# A nanobody against an archaeal SRP19, substitution by substitution

The starting design is a nanobody that sits with its CDR2 against two helices and the adjoining loops of signal recognition particle 19 kDa protein, from a Candidatus Bathyarchaeota archaeon. Every structure here is predicted, and each verdict on binding comes from scoring a modelled interface rather than from measurement.

Target sequence: MADRVLKRPGKALIWPVNIDLTKTAGQGRKIRRELCVATPKLQEISRAAESLGLEYEVHKDASRPNSWWDKTGYIIVDKRHNSKRKILEMLASEIKRLRSA

Starting nanobody: QVQLVESGGGSVQAGGSLRLSCAASGNVSSLRIMGWFRQGPGKEREGVASIIPKYDFVYYTDSVKGRFTISQDNAKNTIYLQMNSLKPEDTAMYFCAGAKRVTRSPLLVSSYEYWGRGTQVTVSS

This is the structural model for those sequences.
């Protein structure tokens, strides 16, 4: 089972697909498309987390169980009393800001 | 220049509630994070709660979790601290703080650049 984040109170797994505007909700997108970014890379997500002062761990080359062939990796983020949805929105917005710099 | 002005302090019996306000003025668009700190008698200043206004993303120290709520009104450039179920241990001078950058330690005094003068909160038994 790849549900380890659900057993870690206060932490969330953030997969690139969760904020990818090129993906459907069935594929793993977790926020509205207008809040997403196109084809986010793991490195962009970790840089956004760093810029926002989040505590995070990078897990490269991991895949989701439903997409075992797509080894995008993920990060684990300390939620700090916030929802995963809010964290996803904040990361996507920060990636947009960093891409524009 | 950013100026921060706290209000809403006072005296209250244990179990009571107070709401603090902090109005920011000046170059407020430069602020990425704001927060509440407190300093009790003979103690060091400690972080209570912080907020990243753009995302409404919040941080709390453990001792106030579930009792205190930080919030904001972006139209007024103001943050609030709703303090419920107050205890004598919450007695302190409460300070508003702000910074231009978010750090990994959003409840540390050293992470903040701008400070208000403080507002006194006294909780009696």
């Amino acid at each position: 089972m790849a549900d380890r984040v659900l057993k870690r109170p206060g932490k969330a797994l953030i997969w690139p697909v969760n904020i990818d505007l090129t993906k459907t909700a069935g594929q793993g997108r977790k926020i509205r498309r207008e809040l997403c970014v196109a084809t986010p890379k793991l490195q962009e997500i970790s840089r956004a987390a760093e810029s926002l002062g989040l505590e995070y761990e990078v897990h490269k080359d991991a895949s989701r169980p439903n997409s075992w062939w797509d080894k995008t990796g993920y990060i684990i983020v300390d939620k700090r009393h916030n929802s995963k949805r809010k964290i996803l929105e904040m990361l996507a917005s920060e990636i947009k800001r960093l891409r524009s710099a | 220049q950013v100026q921060l002005v706290e209000s809403g302090g006072g005296s209250v019996q244990a179990g009571g509630s107070l709401r603090l306000s902090c109005a920011a003025s000046g170059n407020v668009s430069s602020l990425r994070i704001m927060g509440w700190f407190r300093q009790g008698p003979g103690k060091e200043r400690e972080g209570v709660a912080s907020i990243i206004p753009k995302y409404d993303f919040v941080y709390y120290t453990d001792s106030v979790k579930g009792r205190f709520t930080i919030s904001q009104d972006n139209a007024k450039n103001t943050i609030y601290l709703q303090m419920n179920s107050l205890k004598p241990e919450d007695t302190a001078m409460y300070f508003c703080a702000g910074a231009k950058r978010v750090t990994r330690s959003p409840l540390l005094v050293s992470s903040y650049e701008y400070w208000g003068r403080g507002t006194q909160v006294t909780v009696s038994s």

Numbering is sequential along each chain, without an antibody scheme, and residues are the nanobody's unless marked as the target's. In CDR2, Y55 and F57 cover a greasy patch around target M90, while D56 pairs with target K86. R32 in CDR1 forms a salt bridge with target E94, and in CDR3, V102 rests on target L52 and R104 pairs with target E50.

Each step is compared with the baseline, the best design up to that point.

## CDR2 and CDR3

Step 1 is I52D+V58Q. I52 only grazes target L52 and M90, and V58 has a backbone hydrogen bond to target N82. The variant scores far below the starting design, and the model cannot place it reliably. A carboxylate beside hydrophobic residues is a plausible cause, though the two substitutions are not separated.

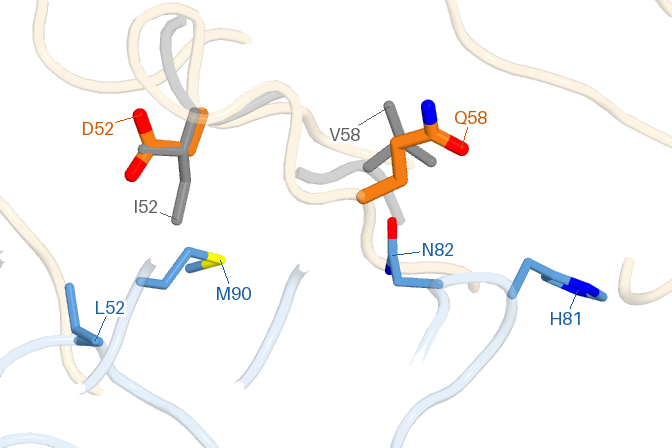
I52D+V58Q near target L52, H81, N82 and M90, with old side chains gray, new ones orange and target residues blue. In every panel, a dashed line is a polar contact in that particular model; only those that persist from model to model count as bonds in the text.

Step 2, S105R+P106G, changes two CDR3 residues that have no consistent contact with the target. The modelled interface improves, and this becomes the baseline. R105 lies along target E55, forms a salt bridge with it and makes a backbone-to-backbone hydrogen bond with target G53, though it also nears the like charge of target R80. Elsewhere, Y59 leaves target R80 for the backbone of target G53, and D62 pairs with that arginine. Glycine may let the loop bend into place, but the credit belongs to the pair.

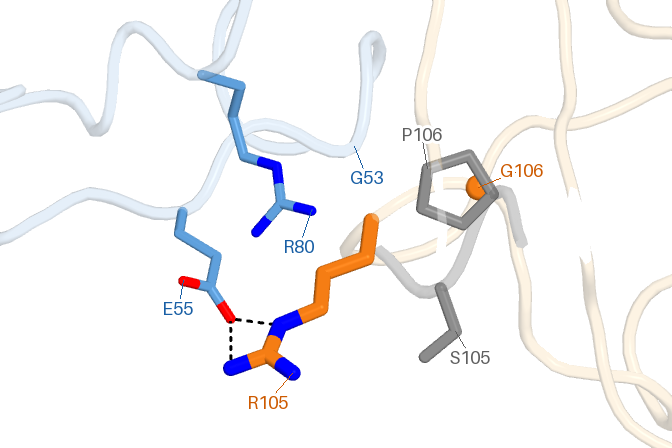
S105R+P106G with target G53, E55 and R80.

## Along the target's helices

Step 3 combines R32S+Y55D. R32 pairs with target E94, close to target R97. Y55 lies against target L52, M90 and S93 and hydrogen-bonds to target S93 and E94. The result is a far poorer predicted binder with no dependable docking. Losing the salt bridge while putting an acid near target E94 probably spoils both charge matching and packing.

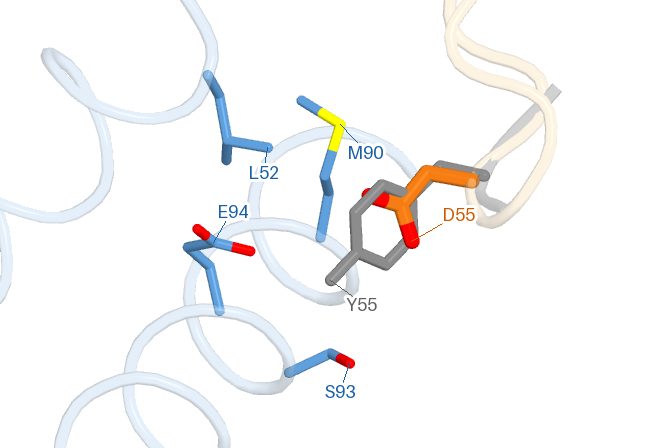
Y55D, laid onto the earlier design's pose, with target L52, M90, S93 and E94.

In step 4, D56Y+V102T, the outgoing D56 holds target K86 through a backbone hydrogen bond, and V102 rests on target L52. The pair is expected to hurt. Y56 keeps the backbone bond, while T102 trades hydrophobic contact for hydrogen bonding to the backbone of target S51 and L52, and Y59 loses its own bond to target L52. That trade may be a poor one, although removing an acid near a lysine could also matter.

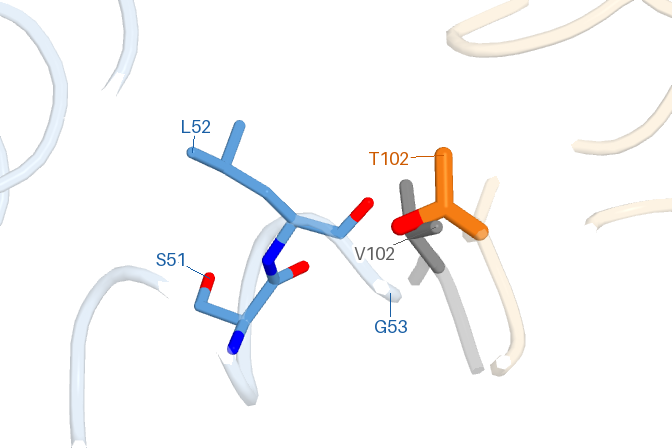
V102T with target S51, L52 and G53.

Step 5 is Y55W+Y59F. Y55 combines packing around target M90 with hydrogen bonds to target S93 and E94, while Y59 bonds to the backbone of target L52 and G53. This design scores below the baseline. W55 contacts target E89, M90 and S93 but leaves target L52, F59 shifts to target R80, and the D62 salt bridge disappears. Both tyrosines' hydrogen bonds are gone, suggesting that an aromatic ring alone is not enough for at least one position.

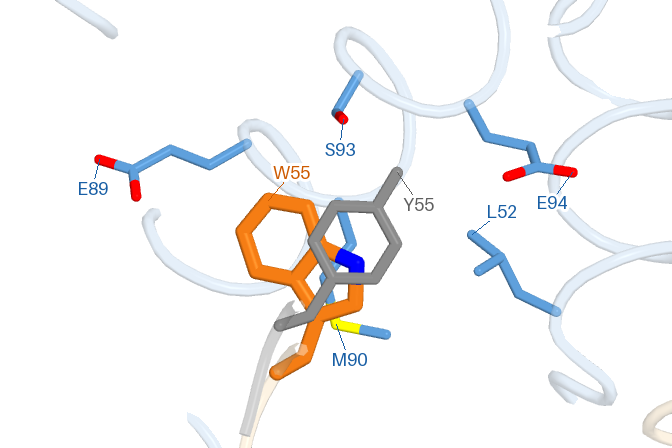
Y55W with target L52, E89, M90, S93 and E94.

Step 6 makes the single substitution R104K, where the arginine now only brushes target G53 and E55. The score is essentially unchanged, so the baseline stays. K104 also skims target G53, and a peripheral position plausibly accepts either cation.

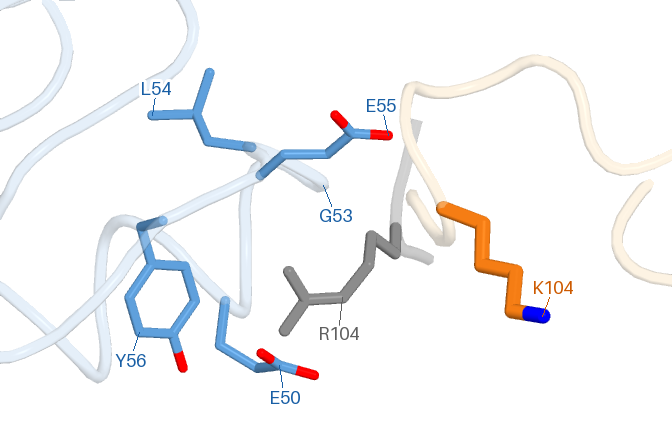
R104K with target E50, G53, L54, E55 and Y56.

Step 7, Y55K, replaces the ring that sits against target L52, M90 and S93. The modelled interface deteriorates sharply, leaving no trustworthy binding mode. With nothing else changed, this shows how much the prediction depends on position 55. Lysine might in principle pair with target E94, but it probably cannot replace a broad ring on the hydrophobic patch.

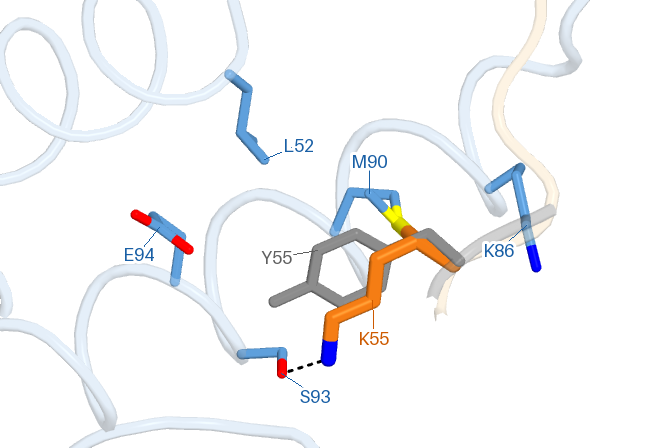
Y55K with target L52, K86, M90, S93 and E94.

Step 8 tries Y55I+V102T, changing two residues that both touch target L52. It scores far below the baseline and finds no settled position. V102T still allowed docking in step 4, so suspicion falls on isoleucine, which is hydrophobic but lacks tyrosine's reach, flat face and hydroxyl.

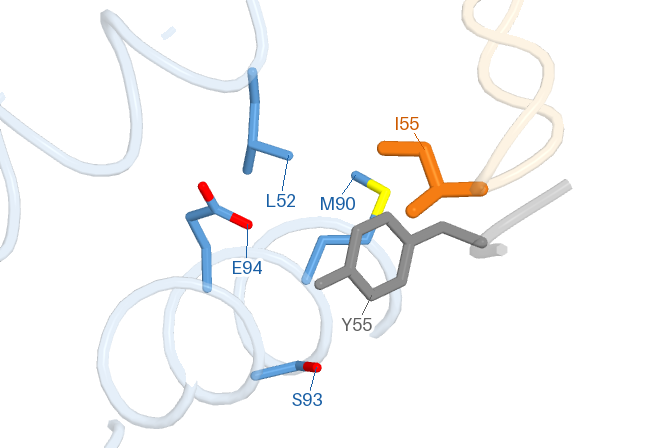
Y55I with target L52, M90, S93 and E94.

## Around target L52 and E55

Step 9, R32Y+R105Y, replaces the arginines that pair with target E94 and E55, respectively. This is a poorer predicted binder. Y32 merely grazes target L52, and Y105 still lies against target E55 but has neither the salt bridge nor the backbone bond to target G53. Y55 loses some packing, and D62 parts from target R80. The lost charge pairs are a likely cause, with each one's share unknown.

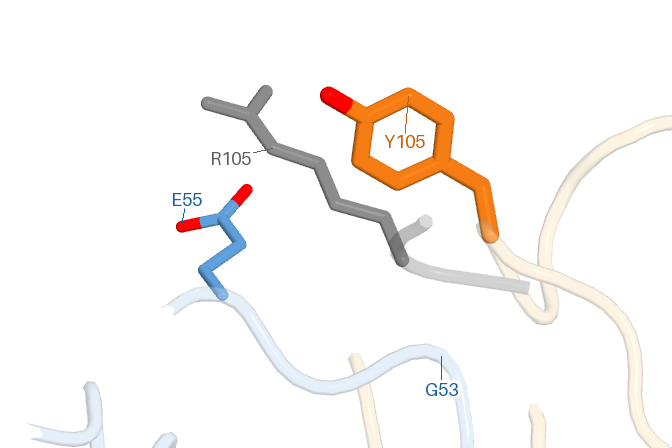
R105Y with target G53 and E55.

Step 10 is V102I+T103D, where V102 leans on target L52 and T103 has only a glancing contact with target G53. The variant scores above the baseline and replaces it. I102 stays on target L52, D103 has no consistent partner, and Y59 gains contact with target L54 while losing its bond to target G53. Isoleucine's extra carbon may fill the space better, but an indirect effect of D103 on the loop is also possible.

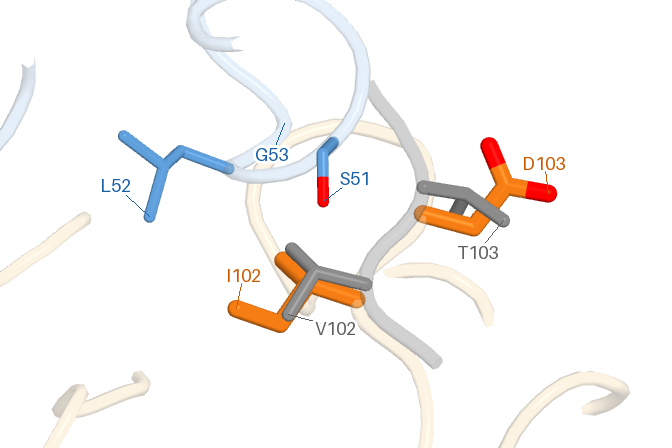
V102I+T103D with target S51, L52 and G53.

Step 11, I102L, swaps the side chain on target L52 for its isomer. The change is expected to hurt badly. L102 still touches target L52, but R32 loses a hydrogen bond to target S51, and Y59 gives up target L52 and L54 for target R80. Shape seems to matter here: branching at the beta carbon, which valine shares with isoleucine, may keep the neighbors in position.

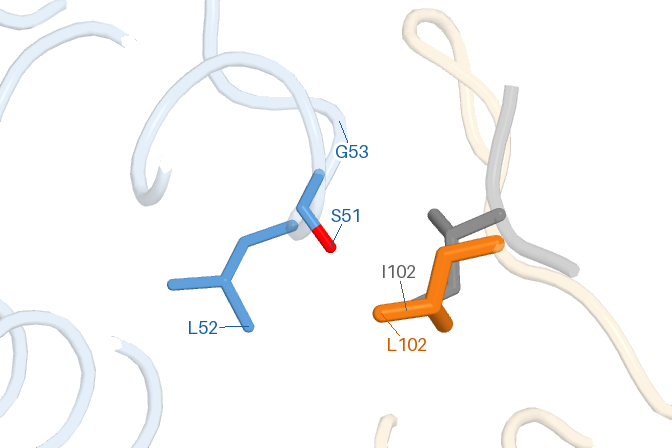
I102L with target S51, L52 and G53.

Step 12 restores two starting residues with D103T+R105S. D103 has no regular contact, whereas R105 pairs with target E55 and lies against target R80. The modelled interface deteriorates. T103 skims target G53, and S105 keeps the backbone bond to that glycine but loses the side-chain contacts. The contact of Y59 with target L54 and the D62 salt bridge also go. This suggests that the arginine side chain is useful, though position 103 changes too.

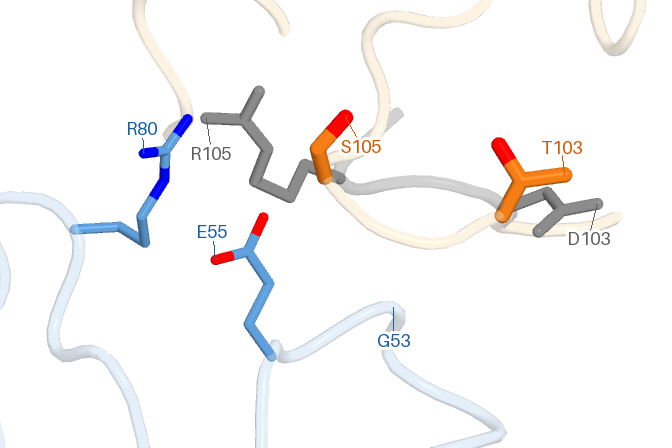
D103T+R105S with target G53, E55 and R80.

## The target's loops and the neighboring patch

Step 13 is V58T, at a valine that makes only light contact with target N82. The variant is a better predicted binder and is carried forward as the baseline. T58 makes backbone hydrogen bonds with target H81 and N82, and its side chain also bonds to target H81. Threonine keeps valine's shape while adding a hydroxyl, which appears to suit this polar loop.

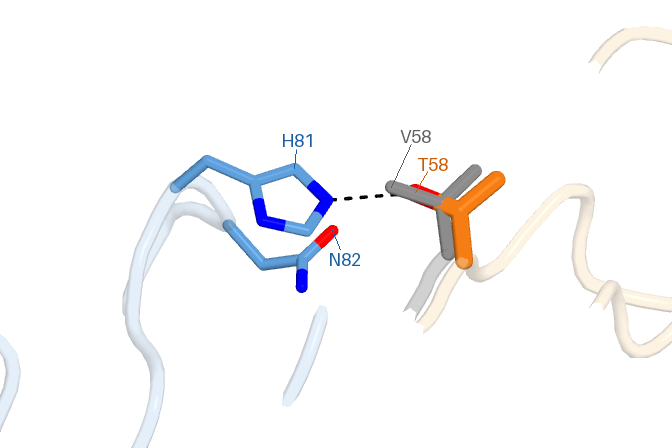
V58T with target H81 and N82.

Step 14 combines R32Y+F57Y. R32 bonds to target S51 and pairs with target E94, while F57 nestles among target L54, N82, K86, I87 and M90. The score falls far below the baseline, and the docking becomes uncertain. R32Y still docked in step 9, on an earlier baseline, so the added hydroxyl at 57 is the likelier culprit, perhaps crowding a largely hydrophobic pocket.

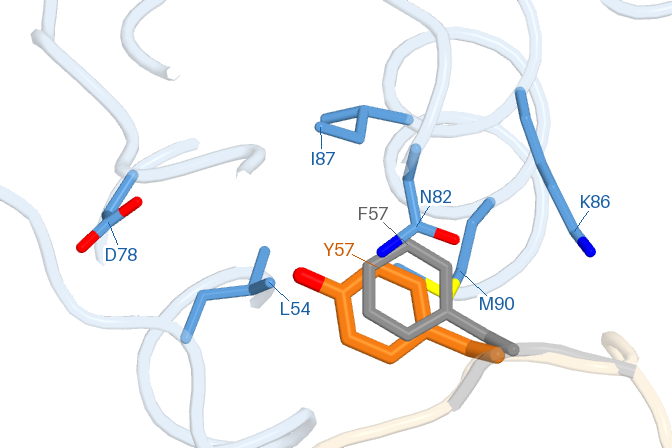
F57Y, laid onto the earlier design's pose, with target L54, D78, N82, K86, I87 and M90.

In step 15, R104W+R105N, the first arginine just reaches target G53 and the second holds target E55. The outcome is a much poorer predicted binder. W104 lies against target E55, and N105 keeps only the backbone bond to target G53. Farther away, T58 loses its bonds to target H81 and Y59 leaves target L54. The missing salt bridge probably contributes, and the bulky tryptophan may shift the whole fit.

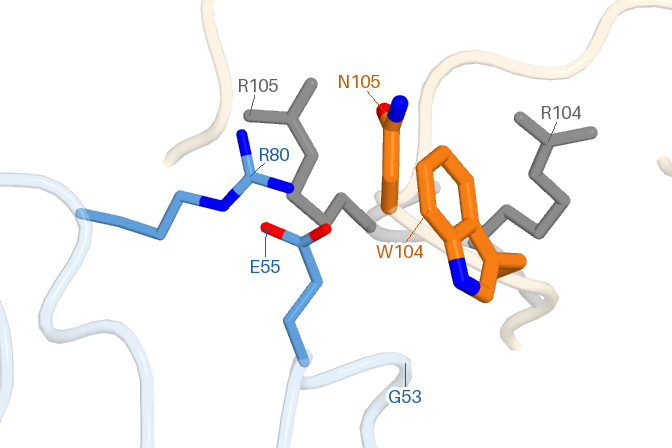
R104W+R105N with target G53, E55 and R80.

Step 16, Y55K+F57M, changes both rings that flank target M90. The modelled interface deteriorates severely, with no credible placement on the target. Y55K alone did the same in step 7, so this says little about methionine at 57.

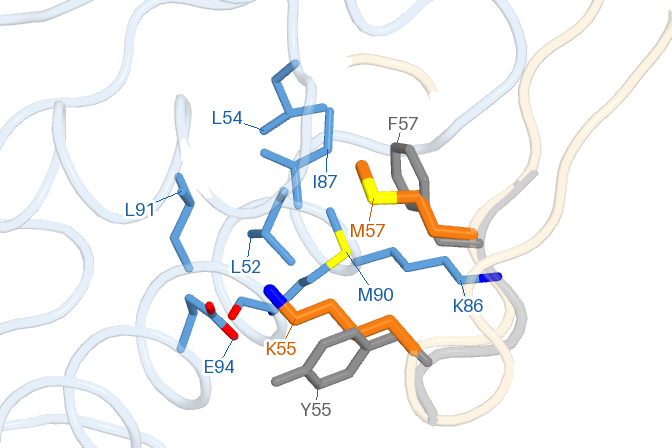
Y55K+F57M, laid onto the earlier design's pose, with target L52, L54, K86, I87, M90, L91 and E94.

## The whole interface

The best design comes from step 13 and carries V58T+V102I+T103D+S105R+P106G. It scores far above the start, and its interface is predicted with confidence.

Final nanobody: QVQLVESGGGSVQAGGSLRLSCAASGNVSSLRIMGWFRQGPGKEREGVASIIPKYDFTYYTDSVKGRFTISQDNAKNTIYLQMNSLKPEDTAMYFCAGAKRIDRRGLLVSSYEYWGRGTQVTVSS

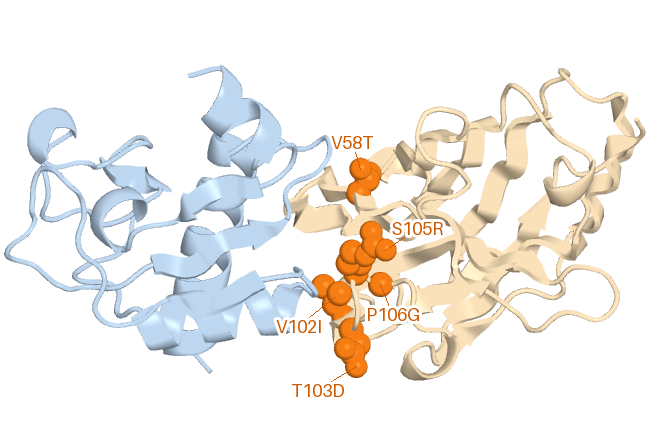
The final complex, with the target pale blue, the nanobody pale orange and the side chains that differ from the start as orange spheres.

The predictions favor an aromatic core on the patch formed by target L52, L54, I87 and M90. That means tyrosine at 55, which also hydrogen-bonds to target S93, and phenylalanine at 57, although the latter is never changed alone. Beside them, a hydrophobic, beta-branched residue at 102, isoleucine in the best design, suits target L52.

Around this core, the models prefer specific polar partners: T58 for target H81 and N82, Y59 for the backbone of target L52 and L54, and D56 with its backbone bond to target K86. R32 and R105 meet the acids E94 and E55 on the target, and D62 meets target R80. Position 104 accepts arginine or lysine, while the separate roles of D103 and G106 remain unresolved.

The clearest substitutions to avoid are lysine at 55 and leucine at 102, each expected to hurt badly on its own. The paired substitutions also argue against other replacements for Y55, an acid at 52, tyrosine at 57, and giving up the positive charge at 32 or 105.